# Design review: a nanobody against a VOC family protein

The starting design was a 118-residue nanobody with no reliably predicted way of sitting on its target, a VOC family protein. Nothing was measured in a lab: all structures and outcomes here were computed.

Target sequence: MHAINWFEIPVLDLDRAIRFYETLFATPLQRTDCGGGMAIFPYQEGGVGGGLVQSDSISPAASGVLPYLNAKDGLDTLLGRLQTLGASITLPKTEISPEIGHIAIFIDSEGNRIGLHQEP

Starting nanobody: ELQLVESGGGLVQAGGSLTVSCAASGFTFKKYVDGWSRQAPGKERELVAYIFFNGRTNYEDTVKGRFTISRDNAKNTLYLQMNSLKPEDTAMYYCAREDLANGFPDYWGQGTQVTVSG

Here is the predicted structure of the unmutated complex.
Amino acid sequence: MHAINWFEIPVLDLDRAIRFYETLFATPLQRTDCGGGMAIFPYQEGGVGGGLVQSDSISPAASGVLPYLNAKDGLDTLLGRLQTLGASITLPKTEISPEIGHIAIFIDSEGNRIGLHQEP
Amino acid sequence: ELQLVESGGGLVQAGGSLTVSCAASGFTFKKYVDGWSRQAPGKERELVAYIFFNGRTNYEDTVKGRFTISRDNAKNTLYLQMNSLKPEDTAMYYCAREDLANGFPDYWGQGTQVTVSG
């Protein structure tokens, strides 16, 4: 059982956000065919998935809830891609402990504050 | 076998109401979105409304306030309640379910015809 079952990242411009996150994670996001205004991060059944949501009812914010996305390609690699994207890195690569690993925090193309976590 | 079967279409006068239904069977995945789309003759299929597995809904602007999408999980049935119908709403209405995990393709029904006269 996970503490979270699904997450949604609000976006103002879905196409711009898709380009940002596809570049960051070097993987395609799936735009929903029968439910417009969303793109889904790839995930496996039994894991935790989420998506980018363009909706009048939610808005990007640089404060509030802070999700830490999985830095599966390695945090150095992702930070390099963030720099190429021109994203603001508000917390640089930071070791929490040898057991927990490293984190970083950035502002995405939509203005959301997003964390990254690389396990050891 | 994975199936979506629409029903409840028919002829209705402008200003009237109609509910179409979509019975789903054979689905085992838990993270999905259900949607209603419609296609008028000579036009491309367009999204009408959707409902996520968690209950979030969205509507095409021209149907907001008139149409309501809902799902009865005990019956595994998707509904579209259509009120204040206009001749422009005449179309074949299709339900669909998309598996949000693993990037599987969406599943579509065969459609149910809604015709609005007057």

Each candidate was built on the best design so far, called the baseline, and compared with it. Numbering runs sequentially along each chain, not by an antibody scheme, and residues belong to the binder unless assigned to the target.

## CDR2 and the base of CDR3

With Tyr50 to Ile and Arg56 to Asn in CDR2, plus Asp106 to Arg in CDR3, the binder was predicted to hold the target less firmly. Neither design had a dependable pose, so contacts could not explain the loss. The starting design remained the baseline.

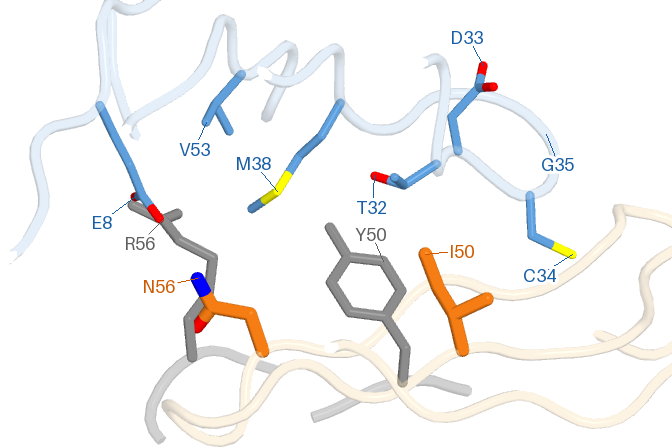
Tyr50 to Ile and Arg56 to Asn, with old side chains in gray, new ones in orange, and target residues including Glu8, Cys34 and Val53 in blue. In every panel, a dashed line is a polar contact in that particular model; only those that persist from model to model count as bonds in the text.

Replacements Phe104 to Gly and Asp106 to Thr, both in CDR3, improved predicted binding. A defined pose emerged, in which Thr106 hydrogen-bonded to and rested against target Asp33, while Gly104 grazed target Gln30. Threonine may have relieved repulsion between two aspartates, and losing the phenyl ring may have let the loop approach, but the effects were not separated. This candidate became the baseline.

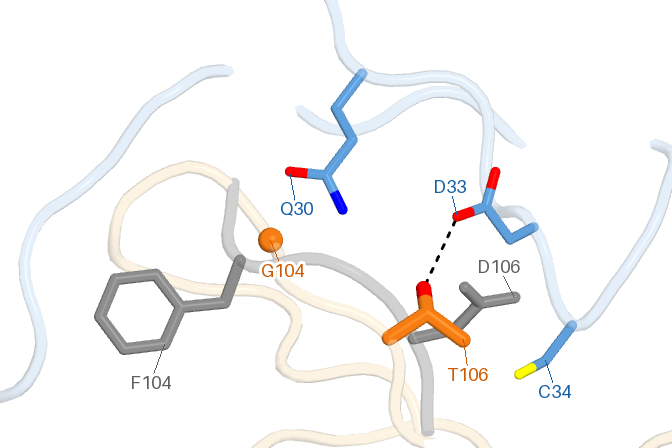
Asp106 to Thr and Phe104 to Gly, with target Gln30, Asp33 and Cys34.

Per the model, Ala96 to Ser with Arg97 to Lys, at the start of CDR3, probably impaired recognition of the target. Ser96 kept alanine's faint contact with target Cys34, whereas Lys97 lost arginine's. Elsewhere, Tyr50 stopped packing against target Gly36, and Glu98 against target Cys34. These conservative replacements may have shifted other side chains, and neither was kept.

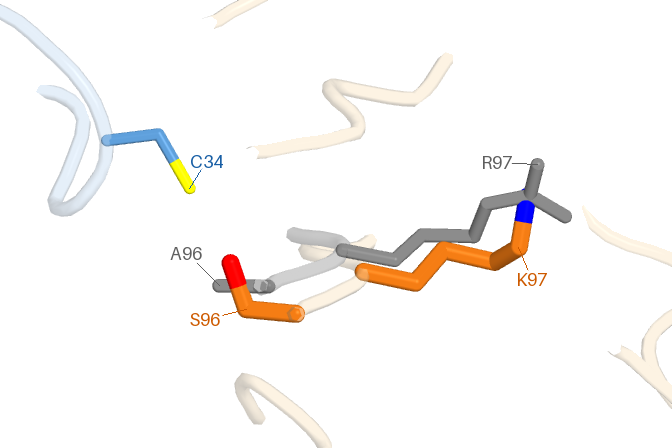
Ala96 to Ser and Arg97 to Lys, with target Cys34.

Carrying Asp34 to Glu in CDR1, with Glu98 to Ala and Thr106 to Asp in CDR3, the binder was expected to attach far less firmly. It had no reliable pose and was dropped. Glu98 had lain along target Thr32, Asp33 and Cys34, hydrogen-bonding to the backbone of the latter two and to target Gln30, despite the like charge on target Asp33. An alanine side chain cannot make those bonds, and Asp106 put back a negative charge where threonine had met target Asp33. Either could have contributed.

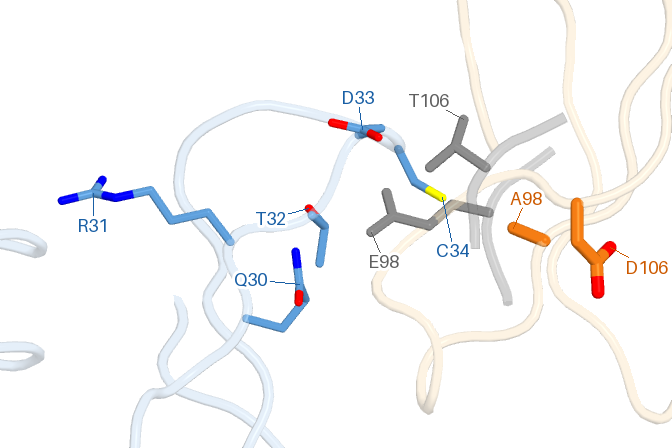
Glu98 to Ala and Thr106 to Asp, with the target stretch from Gln30 to Cys34.

## Around target Trp6, Gln30 and Tyr43

The variant with Val33 to Pro in CDR1 and Asn54 to Tyr in CDR2 seemed, in the model, to bind about as strongly as the baseline. Tyr54 lay against target Trp6, where asparagine had only brushed target Glu8. Lys30 gained a salt bridge to target Glu45, and Leu100 reached target Tyr43. However, Pro33 lost valine's packing against target Cys34, and Tyr50 let go of target Gly36. Gains and losses plausibly cancelled, and the baseline stood.

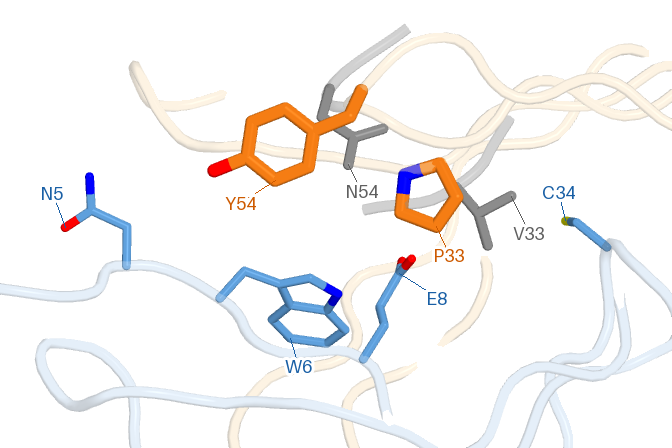
Asn54 to Tyr and Val33 to Pro, with target Trp6, Glu8 and Cys34.

With Arg97 to Asn, Asn102 to Gly and Gly104 to Ala, all in CDR3, the modelled binder held the target less firmly. Asn102 had made a backbone-to-backbone hydrogen bond with target Tyr43 and also bonded to the backbone of target Glu45. Gly102 merely skimmed target Gln30 and Tyr43, perhaps because glycine loosened the loop. Asn97 made no lasting contact, and Ala104 still grazed target Gln30. A new bond from the Ala101 backbone to target Tyr43 apparently did not compensate, and the candidate was set aside.

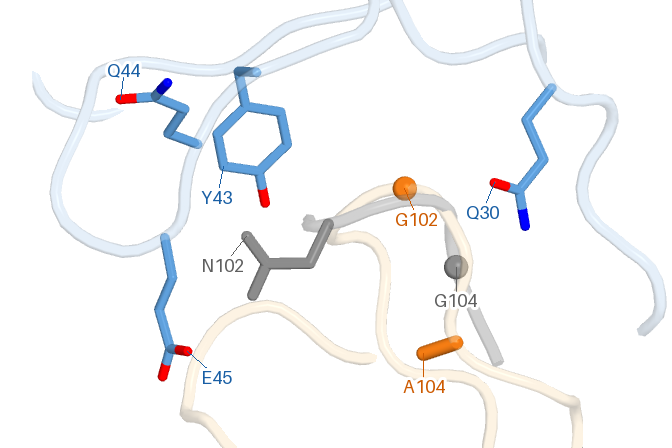
Asn102 to Gly and Gly104 to Ala, with target Gln30, Tyr43 and Glu45.

Making Glu98 to Ala, Gly104 to Val and Thr106 to Asp together severely compromised predicted binding. The pose was again undefined, and the baseline was retained. Ala98 and Asp106 had now fared badly together in two candidates, which pointed to the lost hydrogen bonds around target Asp33. Their shares could not be separated, and valine's bulk may have added to the cost.

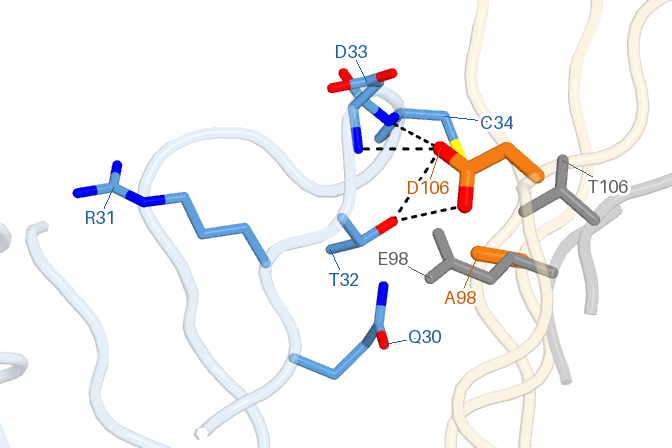
Glu98 to Ala and Thr106 to Asp, with target Gln30, Thr32, Asp33 and Cys34.

## The target's Cys34 and Tyr43 loops

Per the model, Tyr50 to Thr with Ala96 to Ile probably left recognition intact. Thr50 still packed against target Cys34 and Gly35, but lost tyrosine's packing and hydrogen bond at the backbone of target Gly36. The larger Ile96 pressed against target Cys34 as Glu98 ceased to. Lys31 also gained contact with target Trp6, and Asn54 a hydrogen bond to target Glu8. The trade appeared even and was not carried forward.

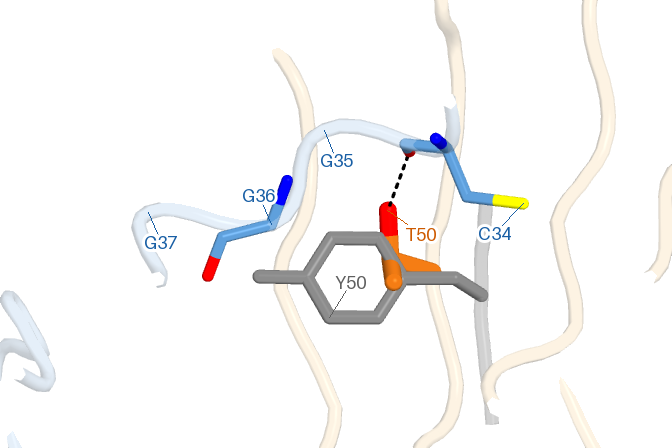
Tyr50 to Thr, with target Cys34, Gly35, Gly36 and Gly37.

Carrying Asn102 to Ser and Gly103 to Tyr in CDR3, the binder was predicted to attach less firmly. Ser102 touched target Pro42 and bonded to the backbone of target Tyr43, but asparagine's backbone pairing there and its bond to target Glu45 were gone. Where Gly103 had scarcely reached target Gln30, the Tyr103 backbone bonded to it, while Glu98 lost its own bond to that residue. The new bonds seemed poor substitutes, and the baseline stayed.

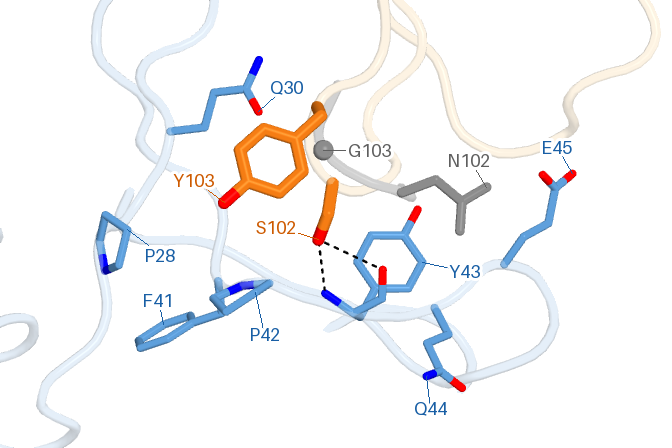
Asn102 to Ser and Gly103 to Tyr, with target Gln30, Pro42, Tyr43 and Glu45.

The candidate with Phe53 to Leu in CDR2 and Glu98 to His appeared, by computation, to bind far less strongly than the baseline. It had no trustworthy pose and was discarded. Phe53 had packed against target Trp6, an aromatic pairing that leucine may imitate poorly. Histidine probably could not reproduce the hydrogen bonds of the Glu98 carboxylate, though neither replacement was tested alone.

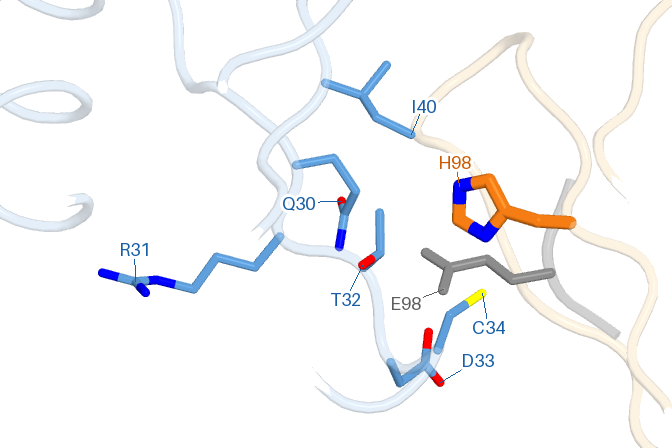
Glu98 to His, with target Gln30, Thr32, Asp33, Cys34 and Ile40.

## CDR1 and CDR2 across target Trp6, Glu8 and Gly35

With Val33 to Pro, Asn54 to Tyr and Asn58 to Gly, the binder was predicted to hold the target more firmly. Tyr54 again exchanged a faint contact with target Glu8 for packing against target Trp6, and Pro33 now covered target Gly35 as well as Cys34. Leu47 left target Gly35, Tyr50 lost its bond to target Gly36, and Glu98 lost its packing against target Cys34.

The first two replacements had been neutral as a pair, so Gly58 in CDR2 made the difference in this setting. Neither residue at position 58 had a steady target contact, which suggested an indirect effect on loop shape. This candidate became the baseline.

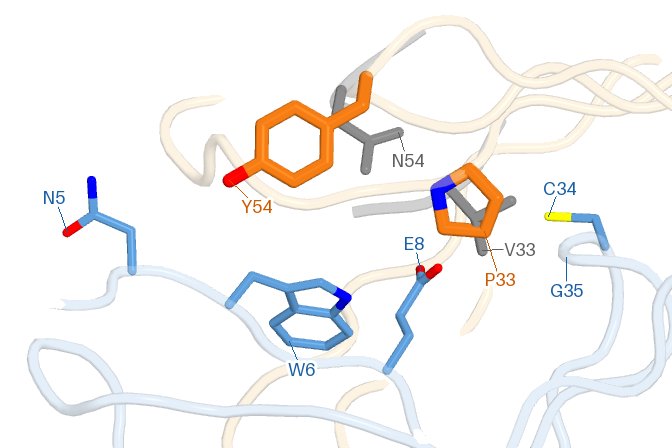
Val33 to Pro and Asn54 to Tyr, with target Trp6, Glu8, Cys34 and Gly35.

Combining Lys31 to Phe in CDR1 with Tyr50 to Gln and Phe52 to Tyr in CDR2 greatly weakened computed binding. Phe31 lost lysine's packing against target Trp6. Tyr52 also left that ring, although it stayed on target Met38 and bonded to the backbone of target Gly36. Gln50 lay on target Cys34 and Gly35 instead of Gly35 and Gly36, and Pro33 slipped off target Gly35. Uncovering the target's tryptophan may have been part of the cost. None of these replacements was kept.

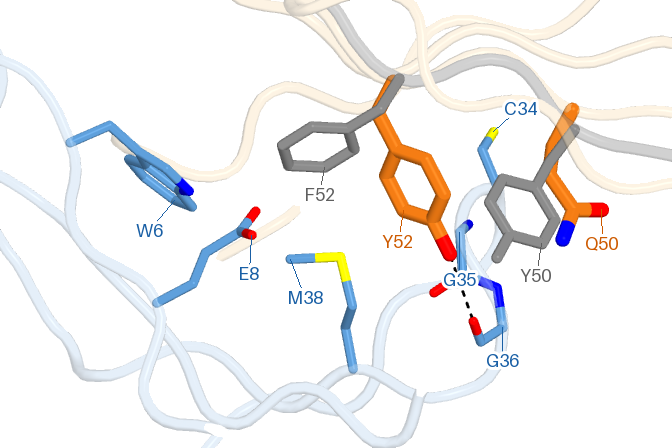
Phe52 to Tyr and Tyr50 to Gln, with target Trp6, Gly35, Gly36 and Met38.

Per the model, Pro33 to Tyr, Ala101 to Trp and Thr106 to Arg probably impaired recognition severely. No credible pose remained, and the baseline was unchanged. Pro33 had fitted against target Cys34 and Gly35, Ala101 in CDR3 against target Tyr43 and Glu45, and Thr106 against target Asp33. Each replacement put a large side chain at a close contact, so crowding was a reasonable inference, though its site could not be identified.

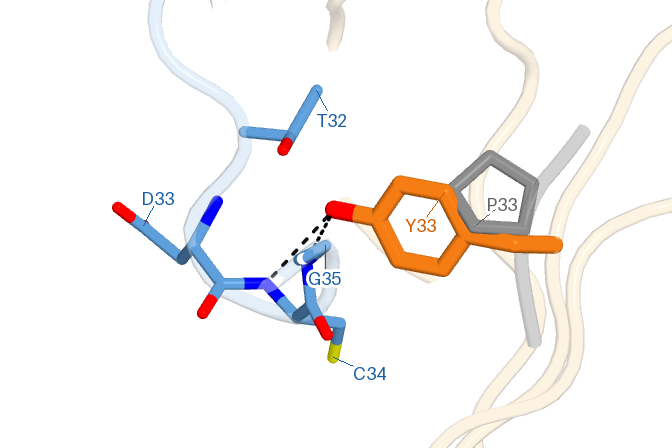
Pro33 to Tyr, with target Thr32, Asp33, Cys34 and Gly35.

Carrying Pro33 to Val, Asp34 to Glu and Tyr54 to Asn, the binder was expected to attach more firmly. The branched Val33 kept proline's contacts and added target Thr32. Asn54 traded packing against target Trp6 for a hydrogen bond to target Glu8. Leu47 regained target Gly35 and Tyr50 its bond to target Gly36, although Phe52 left target Trp6. Glu34, like aspartate, only brushed target Cys34, so contacts did not reveal its role. This became the baseline, with two original residues restored and Gly58 retained.

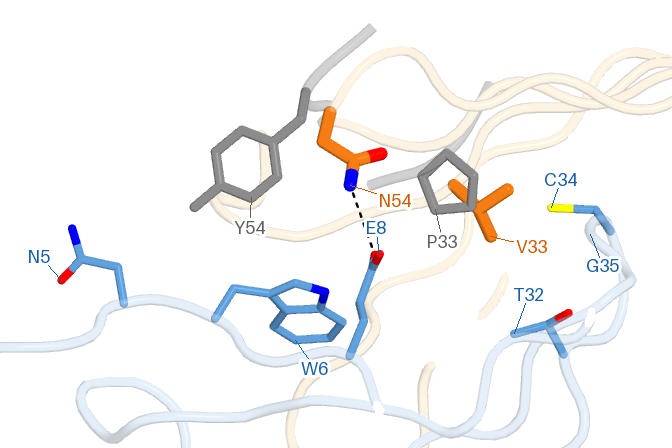
Pro33 to Val and Tyr54 to Asn, with target Trp6, Glu8, Thr32, Cys34 and Gly35.

## The target's acidic residues Glu8 and Asp33

The variant with Phe52 to His and Arg56 to Glu in CDR2, plus Asp99 to Ser in CDR3, seemed in the model to bind far less strongly than the baseline. Arg56 had formed a salt bridge with target Glu8 and packed against target Val53. Glu56 bonded to target Ser57 instead, and Asn54 also lost target Glu8, consistent with repulsion after the charge reversal. His52 stayed on target Met38, but Ser99 lost the backbone bond to target Gln30. Val33 and Leu47 came off target Thr32 and Gly35, respectively. The candidate was dropped.

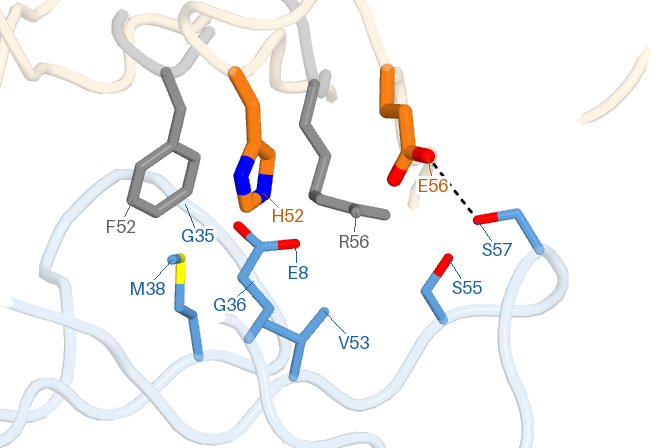
Arg56 to Glu and Phe52 to His, with target Glu8, Met38, Val53 and Ser57.

With Glu98 to Asp and Leu100 to Val in CDR3, the binder was predicted to hold the target far less firmly. Asp98 still bonded to the backbone of target Asp33, but no longer to target Gln30 or the backbone of target Cys34. Val100 kept target Trp6 and lost target Ile40. Further along, Ala101 left target Glu45, and Asn102 lost its backbone pairing with target Tyr43. Both replacements preserved chemical character while shortening the side chain, suggesting that reach mattered. The baseline stood.

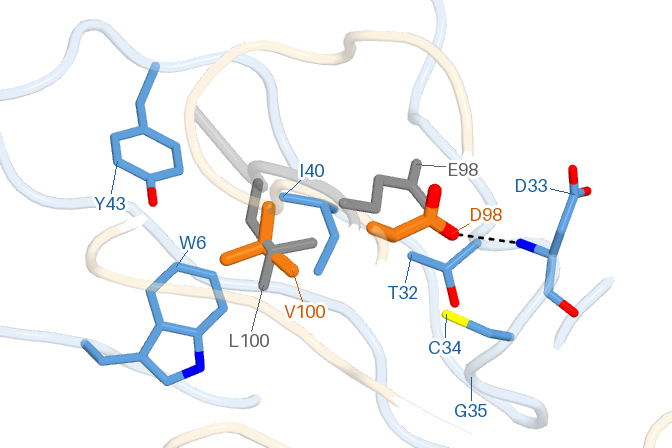
Glu98 to Asp and Leu100 to Val, with target Trp6, Asp33, Cys34, Ile40 and Tyr43.

## The whole interface

The best design differed from the start by Asp34 to Glu, Asn58 to Gly, Phe104 to Gly and Asp106 to Thr. Its predicted binding was far better than the starting design's, and its interface was modelled with moderate confidence.

Final nanobody: ELQLVESGGGLVQAGGSLTVSCAASGFTFKKYVEGWSRQAPGKERELVAYIFFNGRTGYEDTVKGRFTISRDNAKNTLYLQMNSLKPEDTAMYYCAREDLANGGPTYWGQGTQVTVSG

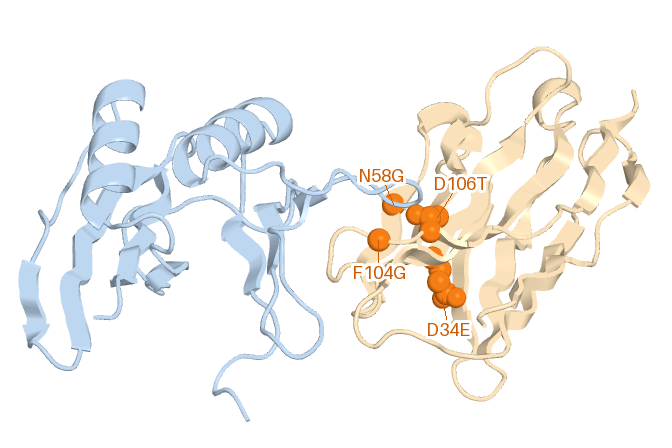
The final complex, with the target in pale blue, the binder in pale orange and side chains that differ from the start as orange spheres.

The predictions favored a CDR3 that hydrogen-bonded along the target from Gln30 to Cys34, with glutamate at binder position 98, a small neutral threonine at 106 and glycine at 104. Every candidate that replaced Glu98 fared far worse, though always alongside other replacements. The rest of the favored loop had Leu100 reaching target Trp6 and Ile40, a compact Ala101, and Asn102 paired with the backbone of target Tyr43.

Elsewhere, they favored hydrophobic packing by Val33, framework Leu47 and Tyr50 around the target's Cys34 to Gly36 loop, Lys31 and Phe53 against target Trp6, and Phe52 against target Met38. Target Glu8 was met by a hydrogen-bond donor at 54 and a positive charge at 56, while glycine at 58 appeared to help indirectly. The combinations to avoid were those that put an acid at 56 or 106, shortened 98 and 100, or added large side chains at 33, 101 and 106.